# Mutating a nanobody against an RNA 2',3'-cyclic phosphodiesterase

Target, RNA 2',3'-cyclic phosphodiesterase from unclassified Elusimicrobiota: MRLFIAVEFEESLKNKIFEIQQQLIATKSDVKWVGRDNFHITLKFIGEVSEDKLDGIISGIKKAITGHKEIKISISKIGVFPDLRNPRVIWLGADKDSAELSLLAENIEKEFSKIGLPESNKKFSSHLTLGRIRSRKGIEDLMDKIKSFETIPAGETRIRQIVLMKSILMPSGPVYSIVESFGL

Starting nanobody, numbered sequentially along the chain: QVQLQESGGGLVQPGGSLRLSCAASGRLSSNYYMSWFRQAPGKEREFVATASSSKDYTFYADSVQGRFTVSRDNAKNTVYLQMNSLKPEDTAVYYCAIQQEVTRGFYDVYWGQGTQVTVSS

The two are predicted to dock like this:
């Protein structure tokens, strides 16, 4: 089973993110858009694991969140991956990562190292995907719109849970389901 | 694969009202958003309002909040835009769009041809 750990957002922030996405949709670009209910930030990509490791993963998450409380985040940046010349993914992110969210991500890495899962050597950087660009149709208007954002109407929100997600890779793209939710 | 037909545009005086309709036909998923966008002469297309097919959820751009109301009739696969207290700044071509789920959590967008709304004395 293919797993990752994510944060989901309160409805008020989803609405603000959705409004930004609608402005990009208006460009009529050829993008596979992430649905409003699937907006998330990935804390850790776990990858392919056998089902018999699931209880250990759940226990590791419970340990990692111990002592954490609800986390404030701010969404303030828009960009593309890999770069402006060959954009493939449209994202929103924090201007500066929350110290609390970064500490939680670090604690998850520590606990998963104890159960033999690989530790990332990359610094945590939060982002959510708005869509995946399929072709260059409408790309200039899309990129102009992205560049026109000098400030994103930043929504501060409180994260009260994290989720363990299962991903099934289909020919049409990934399908997500929640395995378990964890209160902070 | 989805066809959209808009109607109800026209000429109206400032302070007046219009009701737009958009009927969807063809292959509809169980989860979709029916949305209104508009484009004034010389301006970018902008979002106006949306309604979910499956939830009691609506959302409005700030510029129309409190003046416009979106509603839906799921039996007819039709969305309505009630536009009240119209201003000259609301003059635009209004486009219906459907954002339809193609895989779980991912949406494609289909566009109508547009209907003209002119607010002028």
């Amino acid at each position: 089973m293919r797993l990752f750990i994510a944060v989901e957002f309160e409805e008020s922030l989803k609405n603000k993110i959705f409004e930004i996405q609608q402005q990009l949709i208006a460009t009529k670009s050829d993008v596979k858009w992430v649905g409003r209910d699937n907006f998330h930030i990935t804390l850790k990509f776990i990858g392919e694991v056998s089902e018999d490791k699931l209880d250990g993963i759940i226990s590791g998450i419970k340990k990692a969140i111990t002592g954490h409380k609800e986390i404030k985040i701010s969404i303030s940046k828009i960009g593309v991956f890999p770069d402006l010349r060959n954009p493939r993914v449209i994202w929103l992110g924090a201007d500066k990562d929350s110290a609390e969210l970064s500490l939680l991500a670090e604690n998850i890495e520590k606990e998963f190292s104890k159960i033999g899962l690989p530790e990332s050597n990359k610094k945590f950087s939060s982002h959510l995907t708005l869509g995946r660009i399929r072709s260059r149709k409408g790309i200039e208007d899309l990129m102009d719109k992205i560049k026109s954002f000098e400030t994103i109407p930043a929504g501060e929100t409180r994260i009260r849970q994290i989720v363990l997600m299962k991903s099934i890779l289909m020919p049409s793209g990934p399908v997500y389901s929640i395995v378990e939710s964890f209160g902070l | 694969q989805v066809q959209l037909q808009e109607s109800g545009g026209g000429l109206v005086q400032p302070g007046g009202s219009l009701r737009l309709s958009c009927a969807a036909s063809g292959r509809l998923s169980s989860n979709y958003y029916m949305s209104w966008f508009r484009q004034a002469p010389g301006k970018e297309r902008e979002f106006v309002a949306t309604a979910s097919s499956s939830k009691d959820y609506t959302f409005y751009a700030d510029s129309v909040q409190g003046r416009f109301t979106v509603s839906r009739d799921n039996a007819k696969n039709t969305v309505y835009l009630q536009m009240n207290s119209l201003k000259p700044e609301d003059t635009a071509v209004y486009y219906c769009a459907i954002q339809q789920e193609v895989t779980r959590g991912f949406y494609d967008v289909y566009w109508g041809q547009g209907t003209q709304v002119t607010v002028s004395s």

All structures and binding effects here are model predictions, and experiments might show otherwise.

## Round 1: F106Y and D108E

Predicted binding is improved by F106Y and D108E, both in the nanobody's CDR3. Tyr106 rests against target Lys32 and Val34 as phenylalanine did, but leaves target Pro174. Glu108, longer than aspartate, keeps the salt bridge to target Arg134. These contacts do not explain the gain. The variant becomes the parent sequence, which is replaced only when predicted binding improves.

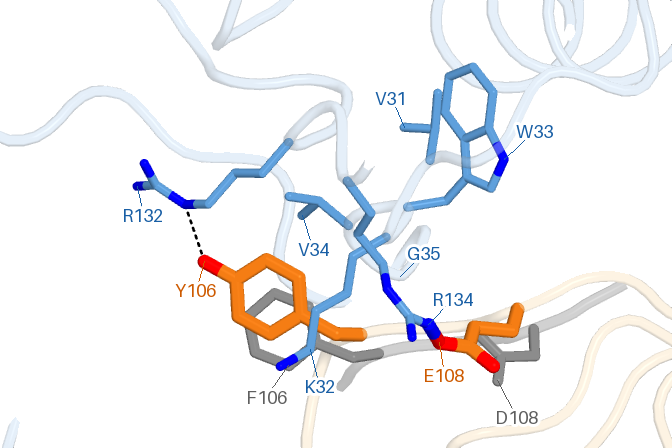
F106Y and D108E near target Lys32, Val34 and Arg134, with old side chains gray, new ones orange and target residues blue. Each close-up shows one of several predicted models, with close polar atoms joined by dashes; some don't hold up in repeat predictions, and the text doesn't count them.

## Round 2: T50R, T103Y and Y106W

T50R in CDR2, with T103Y and Y106W in CDR3, is predicted to weaken binding greatly, and the model cannot place the nanobody reliably. In the parent sequence, Thr50 touches target Phe18 and Thr103 touches target Gly173. Every replacement is larger, so crowding is plausible, though its source is unclear.

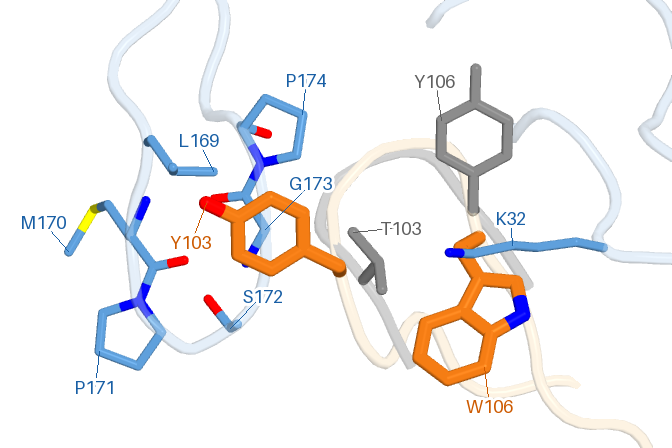
Y106W and T103Y laid onto the parent's pose, near target Lys32, Ser172 and Gly173.

## Round 3: V102I, T103A and Y106F

With V102I, T103A and Y106F, the nanobody is much less likely to bind, by the model. No dependable complex emerges. Val102 only grazes target Lys32 and Ser172, so isoleucine might disturb the shape of CDR3 itself, while alanine might forfeit Thr103's contact with target Gly173.

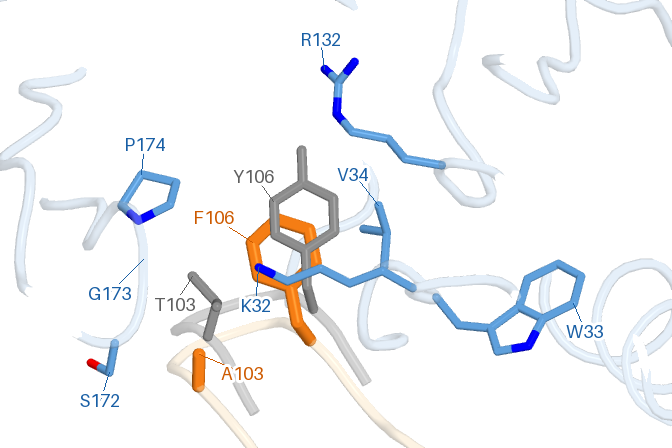
Y106F and T103A near target Lys32, Val34 and Gly173.

## Round 4: R104S and Y106F

R104S and Y106F leave predicted binding essentially unchanged. Ser104 still touches target Val175, and its backbone hydrogen bond moves from target Ser172 to Pro174. Phe106 keeps target Lys32 and Val34 and adds Arg132. The long, charged Arg104 appears dispensable, and Y106F alone seems unlikely to explain round 3.

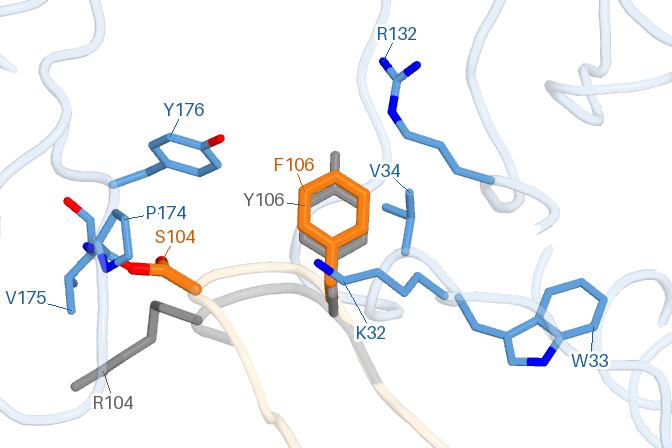
R104S and Y106F near target Lys32, Arg132, Pro174 and Val175.

## Round 5: Y33Q and Y107G

Predicted binding is sharply reduced by Y33Q in CDR1 and Y107G in CDR3, leaving the binding mode uncertain. Tyr33 only brushes target Arg36, whereas Tyr107 lies against target Gly35 and forms a backbone hydrogen bond with target Trp33. Glycine could make that bond, but its flexibility may loosen the loop. Losing the Tyr33 ring could also matter.

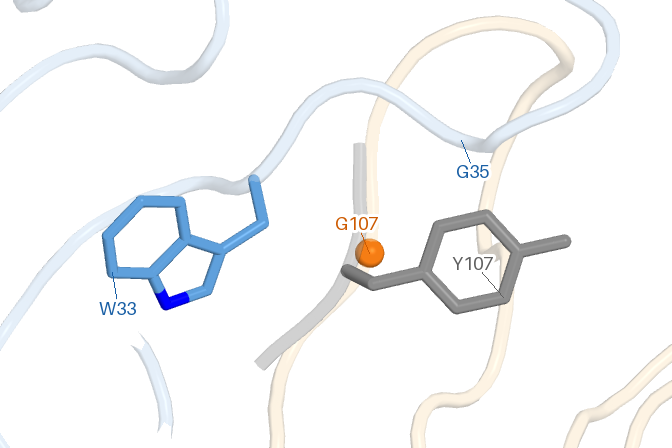
Y107G beside target Trp33 and Gly35.

## Round 6: F59Y and Y107D

The model predicts weaker binding for F59Y and Y107D. In CDR2, Tyr59 keeps target Glu19 but loses Phe18. Asp107 retains the backbone bond to target Trp33 without covering Gly35. Elsewhere, nanobody Glu44 loses its salt bridge to target Lys145, while nanobody Tyr33 and Ser35 gain contacts. The lost packing may outweigh those gains.

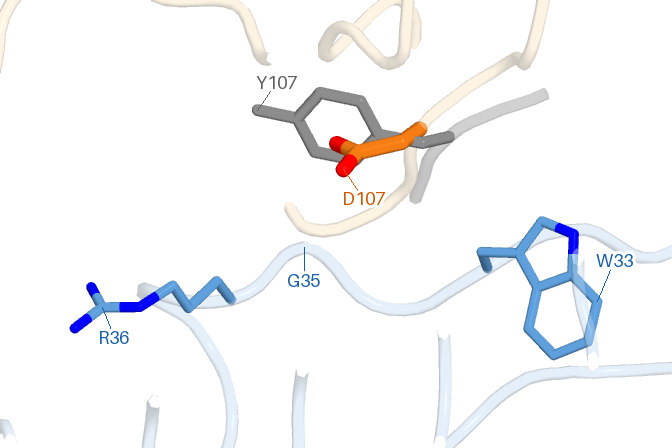
Y107D near target Trp33, Gly35 and Arg36.

## Round 7: Y33F and Y106S

Y33F and Y106S are predicted to weaken binding severely, and the complex is too uncertain to interpret. Serine is probably too small to cover target Lys32 and Val34 as Tyr106 does, although removing the Tyr33 hydroxyl may contribute.

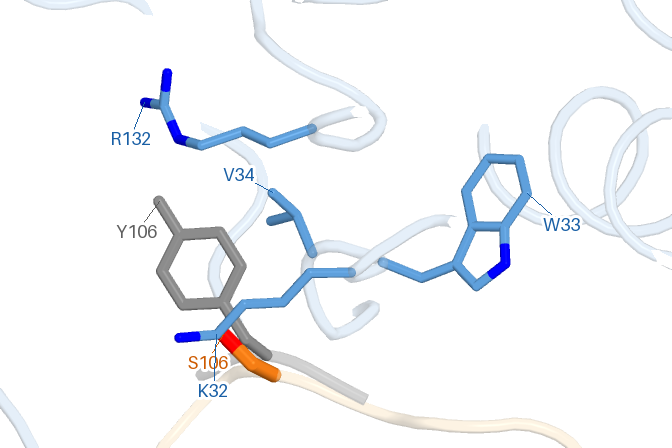
Y106S near target Lys32, Val34 and Arg132.

## Round 8: Y33F and Y106V

Pairing Y33F with Y106V also makes the nanobody far less likely to bind, by the model, with no trustworthy placement. Valine is hydrophobic but lacks a ring's reach across target Lys32 and Val34. Because this round and the previous one share Y33F, neither isolates position 106.

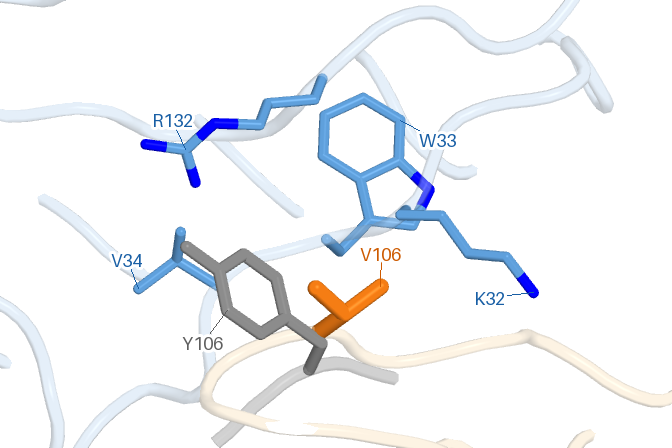
Y106V near target Lys32, Val34 and Arg132.

## Round 9: Y33D, T103I and Y107T

Predicted binding is heavily reduced with Y33D, T103I and Y107T, and the model finds no convincing arrangement. The mutations remove the rings near target Arg36 and Gly35 and put a larger, nonpolar group by target Gly173. Every variant so far that changes nanobody Tyr33 or Thr103 fares poorly in prediction, though always with other mutations present.

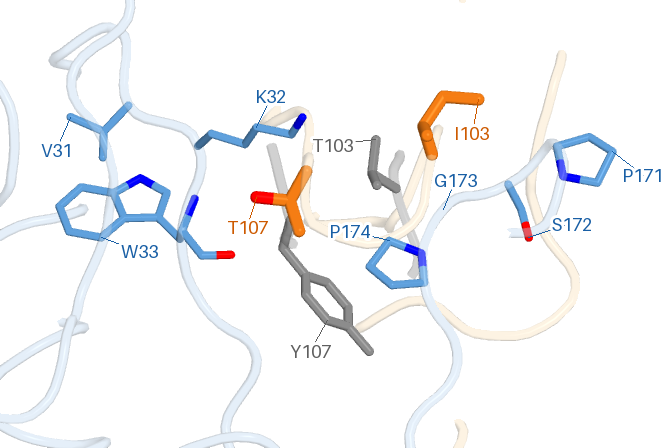
T103I and Y107T laid onto the parent's pose, near target Trp33 and Gly173.

## Round 10: G105H and Y107N

G105H with Y107N makes little difference to predicted binding. His105 keeps glycine's backbone bond to target Gly35, touches target Asn38 and Tyr176, and hydrogen-bonds to the latter. Asn107 holds the backbone bond to target Trp33 but no longer covers Gly35. Gains and losses, including some elsewhere, may cancel. A ring at 107 is evidently not essential in this combination.

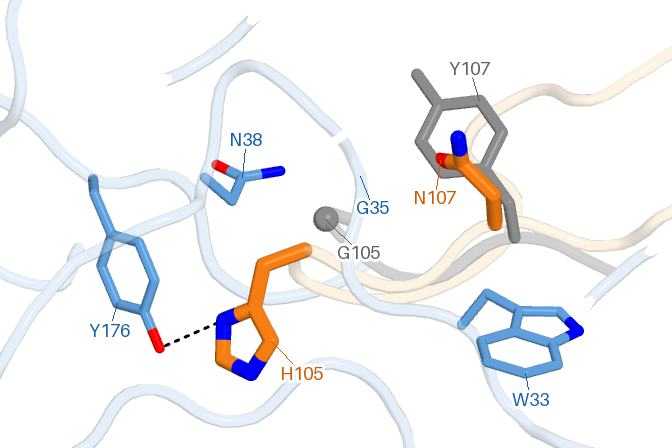
G105H and Y107N near target Trp33, Gly35, Asn38 and Tyr176.

## Round 11: V102I, Y106F and E108D

A large loss of binding is predicted for V102I, Y106F and E108D, with no reliable structure. Phe106 and Asp108 simply restore starting residues that contacted target Lys32, Val34 and Arg134. That points to V102I, also present in round 3, as the likely cause. Its slight target contact does not explain so large an effect.

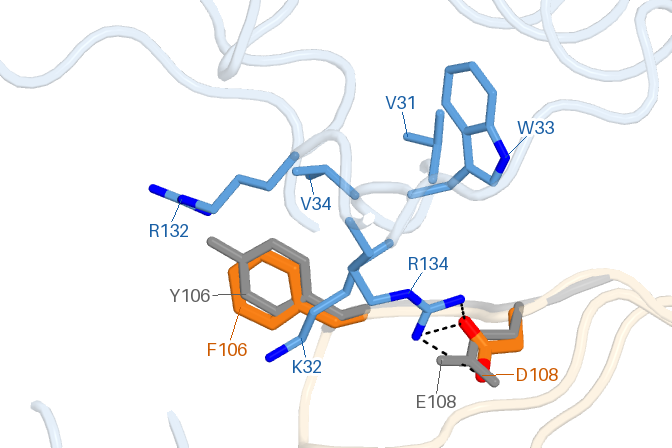
Y106F and E108D near target Lys32, Val34 and Arg134.

## Round 12: G105Y and Y106W

Predicted binding is about the same with G105Y and Y106W. Tyr105 preserves the backbone bond to target Gly35 and reaches target Asn38 and Tyr176. Trp106 spreads beyond target Lys32 and Val34 to Trp33, Arg132 and Pro174. There appears to be room for large rings here, but the extra contact brings no net benefit, and the parent sequence stays.

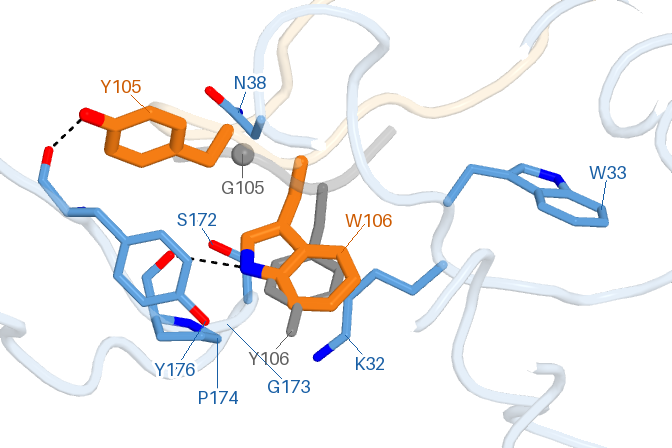
Y106W and G105Y near target Lys32, Trp33, Asn38, Pro174 and Tyr176.

## Round 13: R104S, Y107F and E108D

R104S, Y107F and E108D are together predicted to strengthen binding. Ser104 keeps target Val175 while giving up arginine's contacts with Ser172 and Pro174. Phe107 preserves the interactions with target Trp33 and Gly35, and Asp108 still pairs with target Arg134. Shedding a positive charge may suit this lysine- and arginine-rich surface, but R104S brought no gain in round 4, so the cause remains open. All three mutations enter the parent sequence.

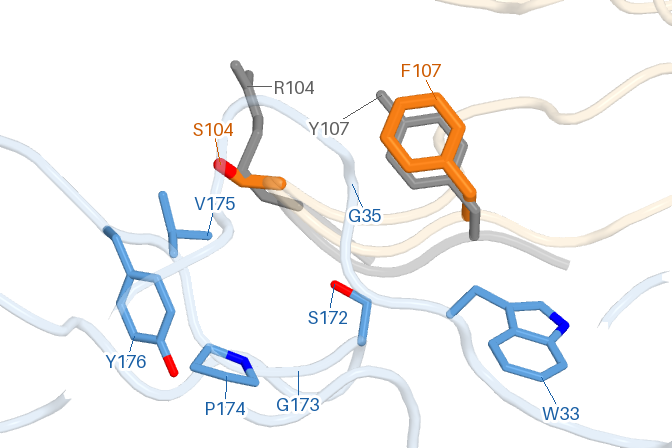
R104S and Y107F near target Trp33, Gly35, Pro174 and Val175.

## Round 14: Q99R, G105P and Y106W

By the model, Q99R, G105P and Y106W in CDR3 make binding far less likely, and the nanobody's position is unresolved. In the parent sequence, Gln99 hydrogen-bonds to target Gln22, and Tyr106 now does so to target Arg132. Both bonds are at risk. Proline, rigid and lacking a backbone NH, could also disrupt the pairing of position 105 with target Gly35.

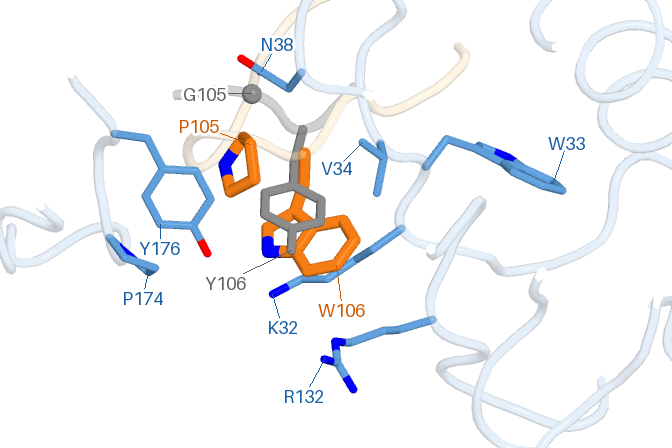
Y106W and G105P near target Lys32, Val34, Asn38 and Arg132.

## Round 15: S104G, F107Y and V109Y

Predicted binding is reduced by S104G, F107Y and V109Y. Gly104 only skims target Val175 and its neighbors. Tyr107 gains contacts, including target Phe18 and the Arg36 backbone, and Tyr109 adds target Trp33 to Ile25. However, nanobody Phe37 loses target Ile25, and nanobody Tyr57 loses its hydrogen bond to target Asn15. The added bulk may shift the wider interface.

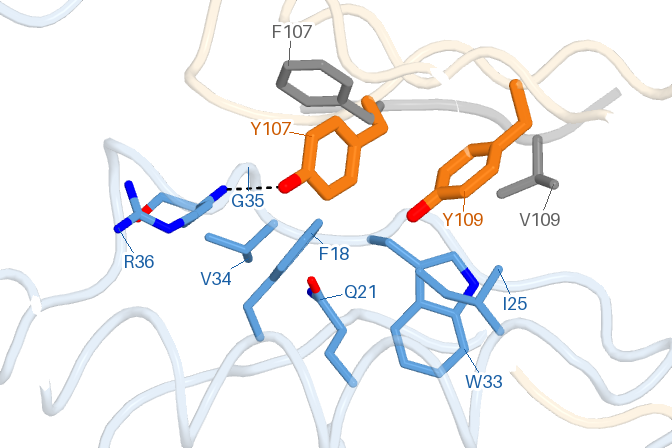
F107Y and V109Y near target Phe18, Ile25, Trp33 and Arg36.

## Round 16: Y106L and F107Y

Y106L and F107Y are predicted to weaken binding. Leu106 still meets target Lys32 and Val34, but loses both the packing and the hydrogen bond with target Arg132. Tyr107 makes the same contacts as phenylalanine. The lost ring at 106 is a plausible cause, although F107Y also appears in the previous round.

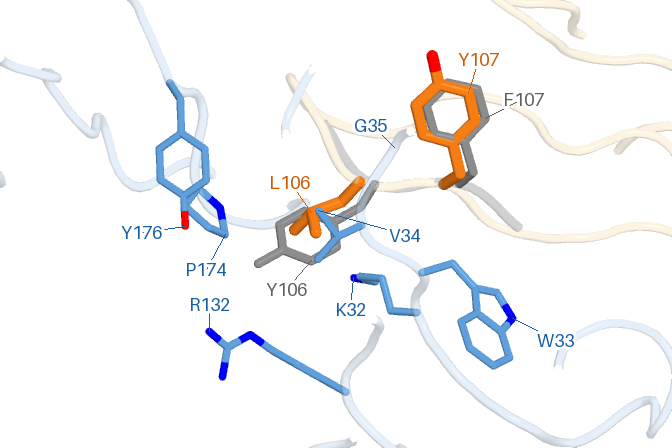
Y106L and F107Y near target Lys32, Val34, Gly35 and Arg132.

## Round 17: T50D, G105S and F107V

With T50D, G105S and F107V, predicted binding is drastically reduced and no credible complex remains. Asp50 would put a charge against the nonpolar ring of target Phe18, as Arg50 would have in round 2. Ser105 and Val107 might also disturb the backbone pairing with target Gly35 and Trp33.

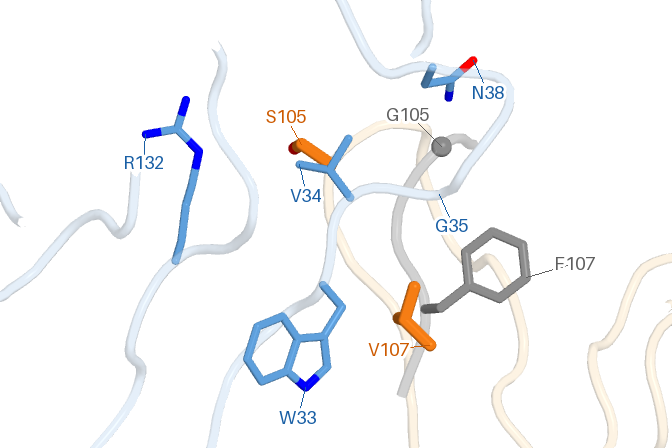
G105S and F107V laid onto the parent's pose, near target Trp33, Gly35 and Asn38.

## Round 18: S52R and Y57F

The CDR2 mutations S52R and Y57F make the nanobody more likely to bind, by the model. Ser52 had no lasting target contact, whereas Arg52 forms a salt bridge with target Asp37. Phe57 loses the hydrogen bond to target Asn15 but stays against target Phe18 and Arg36. The new charge pair plausibly drives the gain, though neither mutation is tested alone. Both are kept.

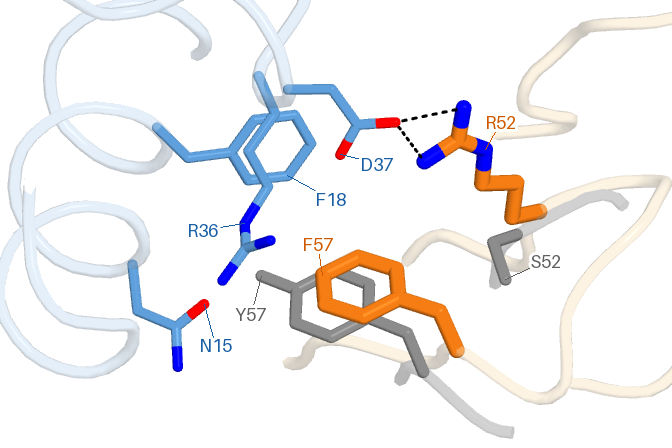
Y57F and S52R near target Asn15, Phe18, Arg36 and Asp37.

## The final design

The best design comes from round 18 and is predicted to bind far better than the start, with a confidently modelled interface. It carries S52R, Y57F, R104S, F106Y and Y107F, with position 108 back to aspartate.

Final sequence: QVQLQESGGGLVQPGGSLRLSCAASGRLSSNYYMSWFRQAPGKEREFVATARSSKDFTFYADSVQGRFTVSRDNAKNTVYLQMNSLKPEDTAVYYCAIQQEVTSGYFDVYWGQGTQVTVSS

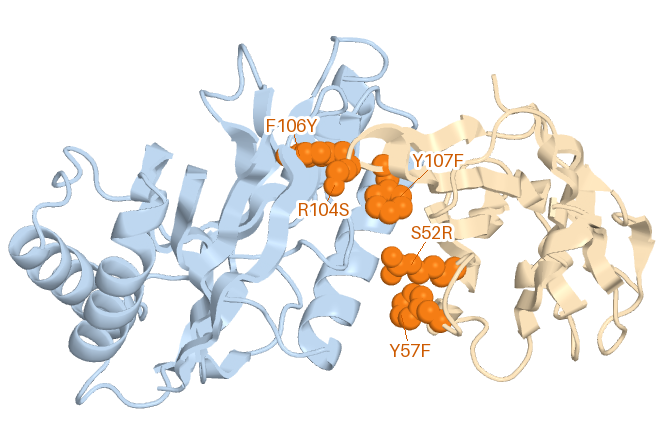
The final complex, with the target pale blue, the nanobody pale orange and side chains that differ from the start as orange spheres.

## What this target wants from a binder

The predictions favor a CDR3 whose backbone pairs with target Gly35 and Trp33 through positions 105 and 107. They favor an aromatic residue at 106 against target Lys32, Val34 and Arg132, phenylalanine at 107, a small serine at 104, and an acid at 108 for target Arg134.

In CDR2, the preferred design sets Arg52 and Lys55 against target Asp37. Its uncharged Thr50, Phe57 and Phe59 join CDR1's Tyr33 around target Phe18. It also retains nanobody Phe37, Val109 and Trp111 against target Ile25, Gln99 and Phe47 against target Gln22, and Glu44 paired with target Lys145.

The predictions argue against charge at nanobody position 50, proline at 105, nonaromatic residues at 106, and changes to Tyr33, Val102 or Thr103. Each warning is tentative, since every mutation is tested alongside others. Extra contacts from larger rings do not reliably improve predicted binding.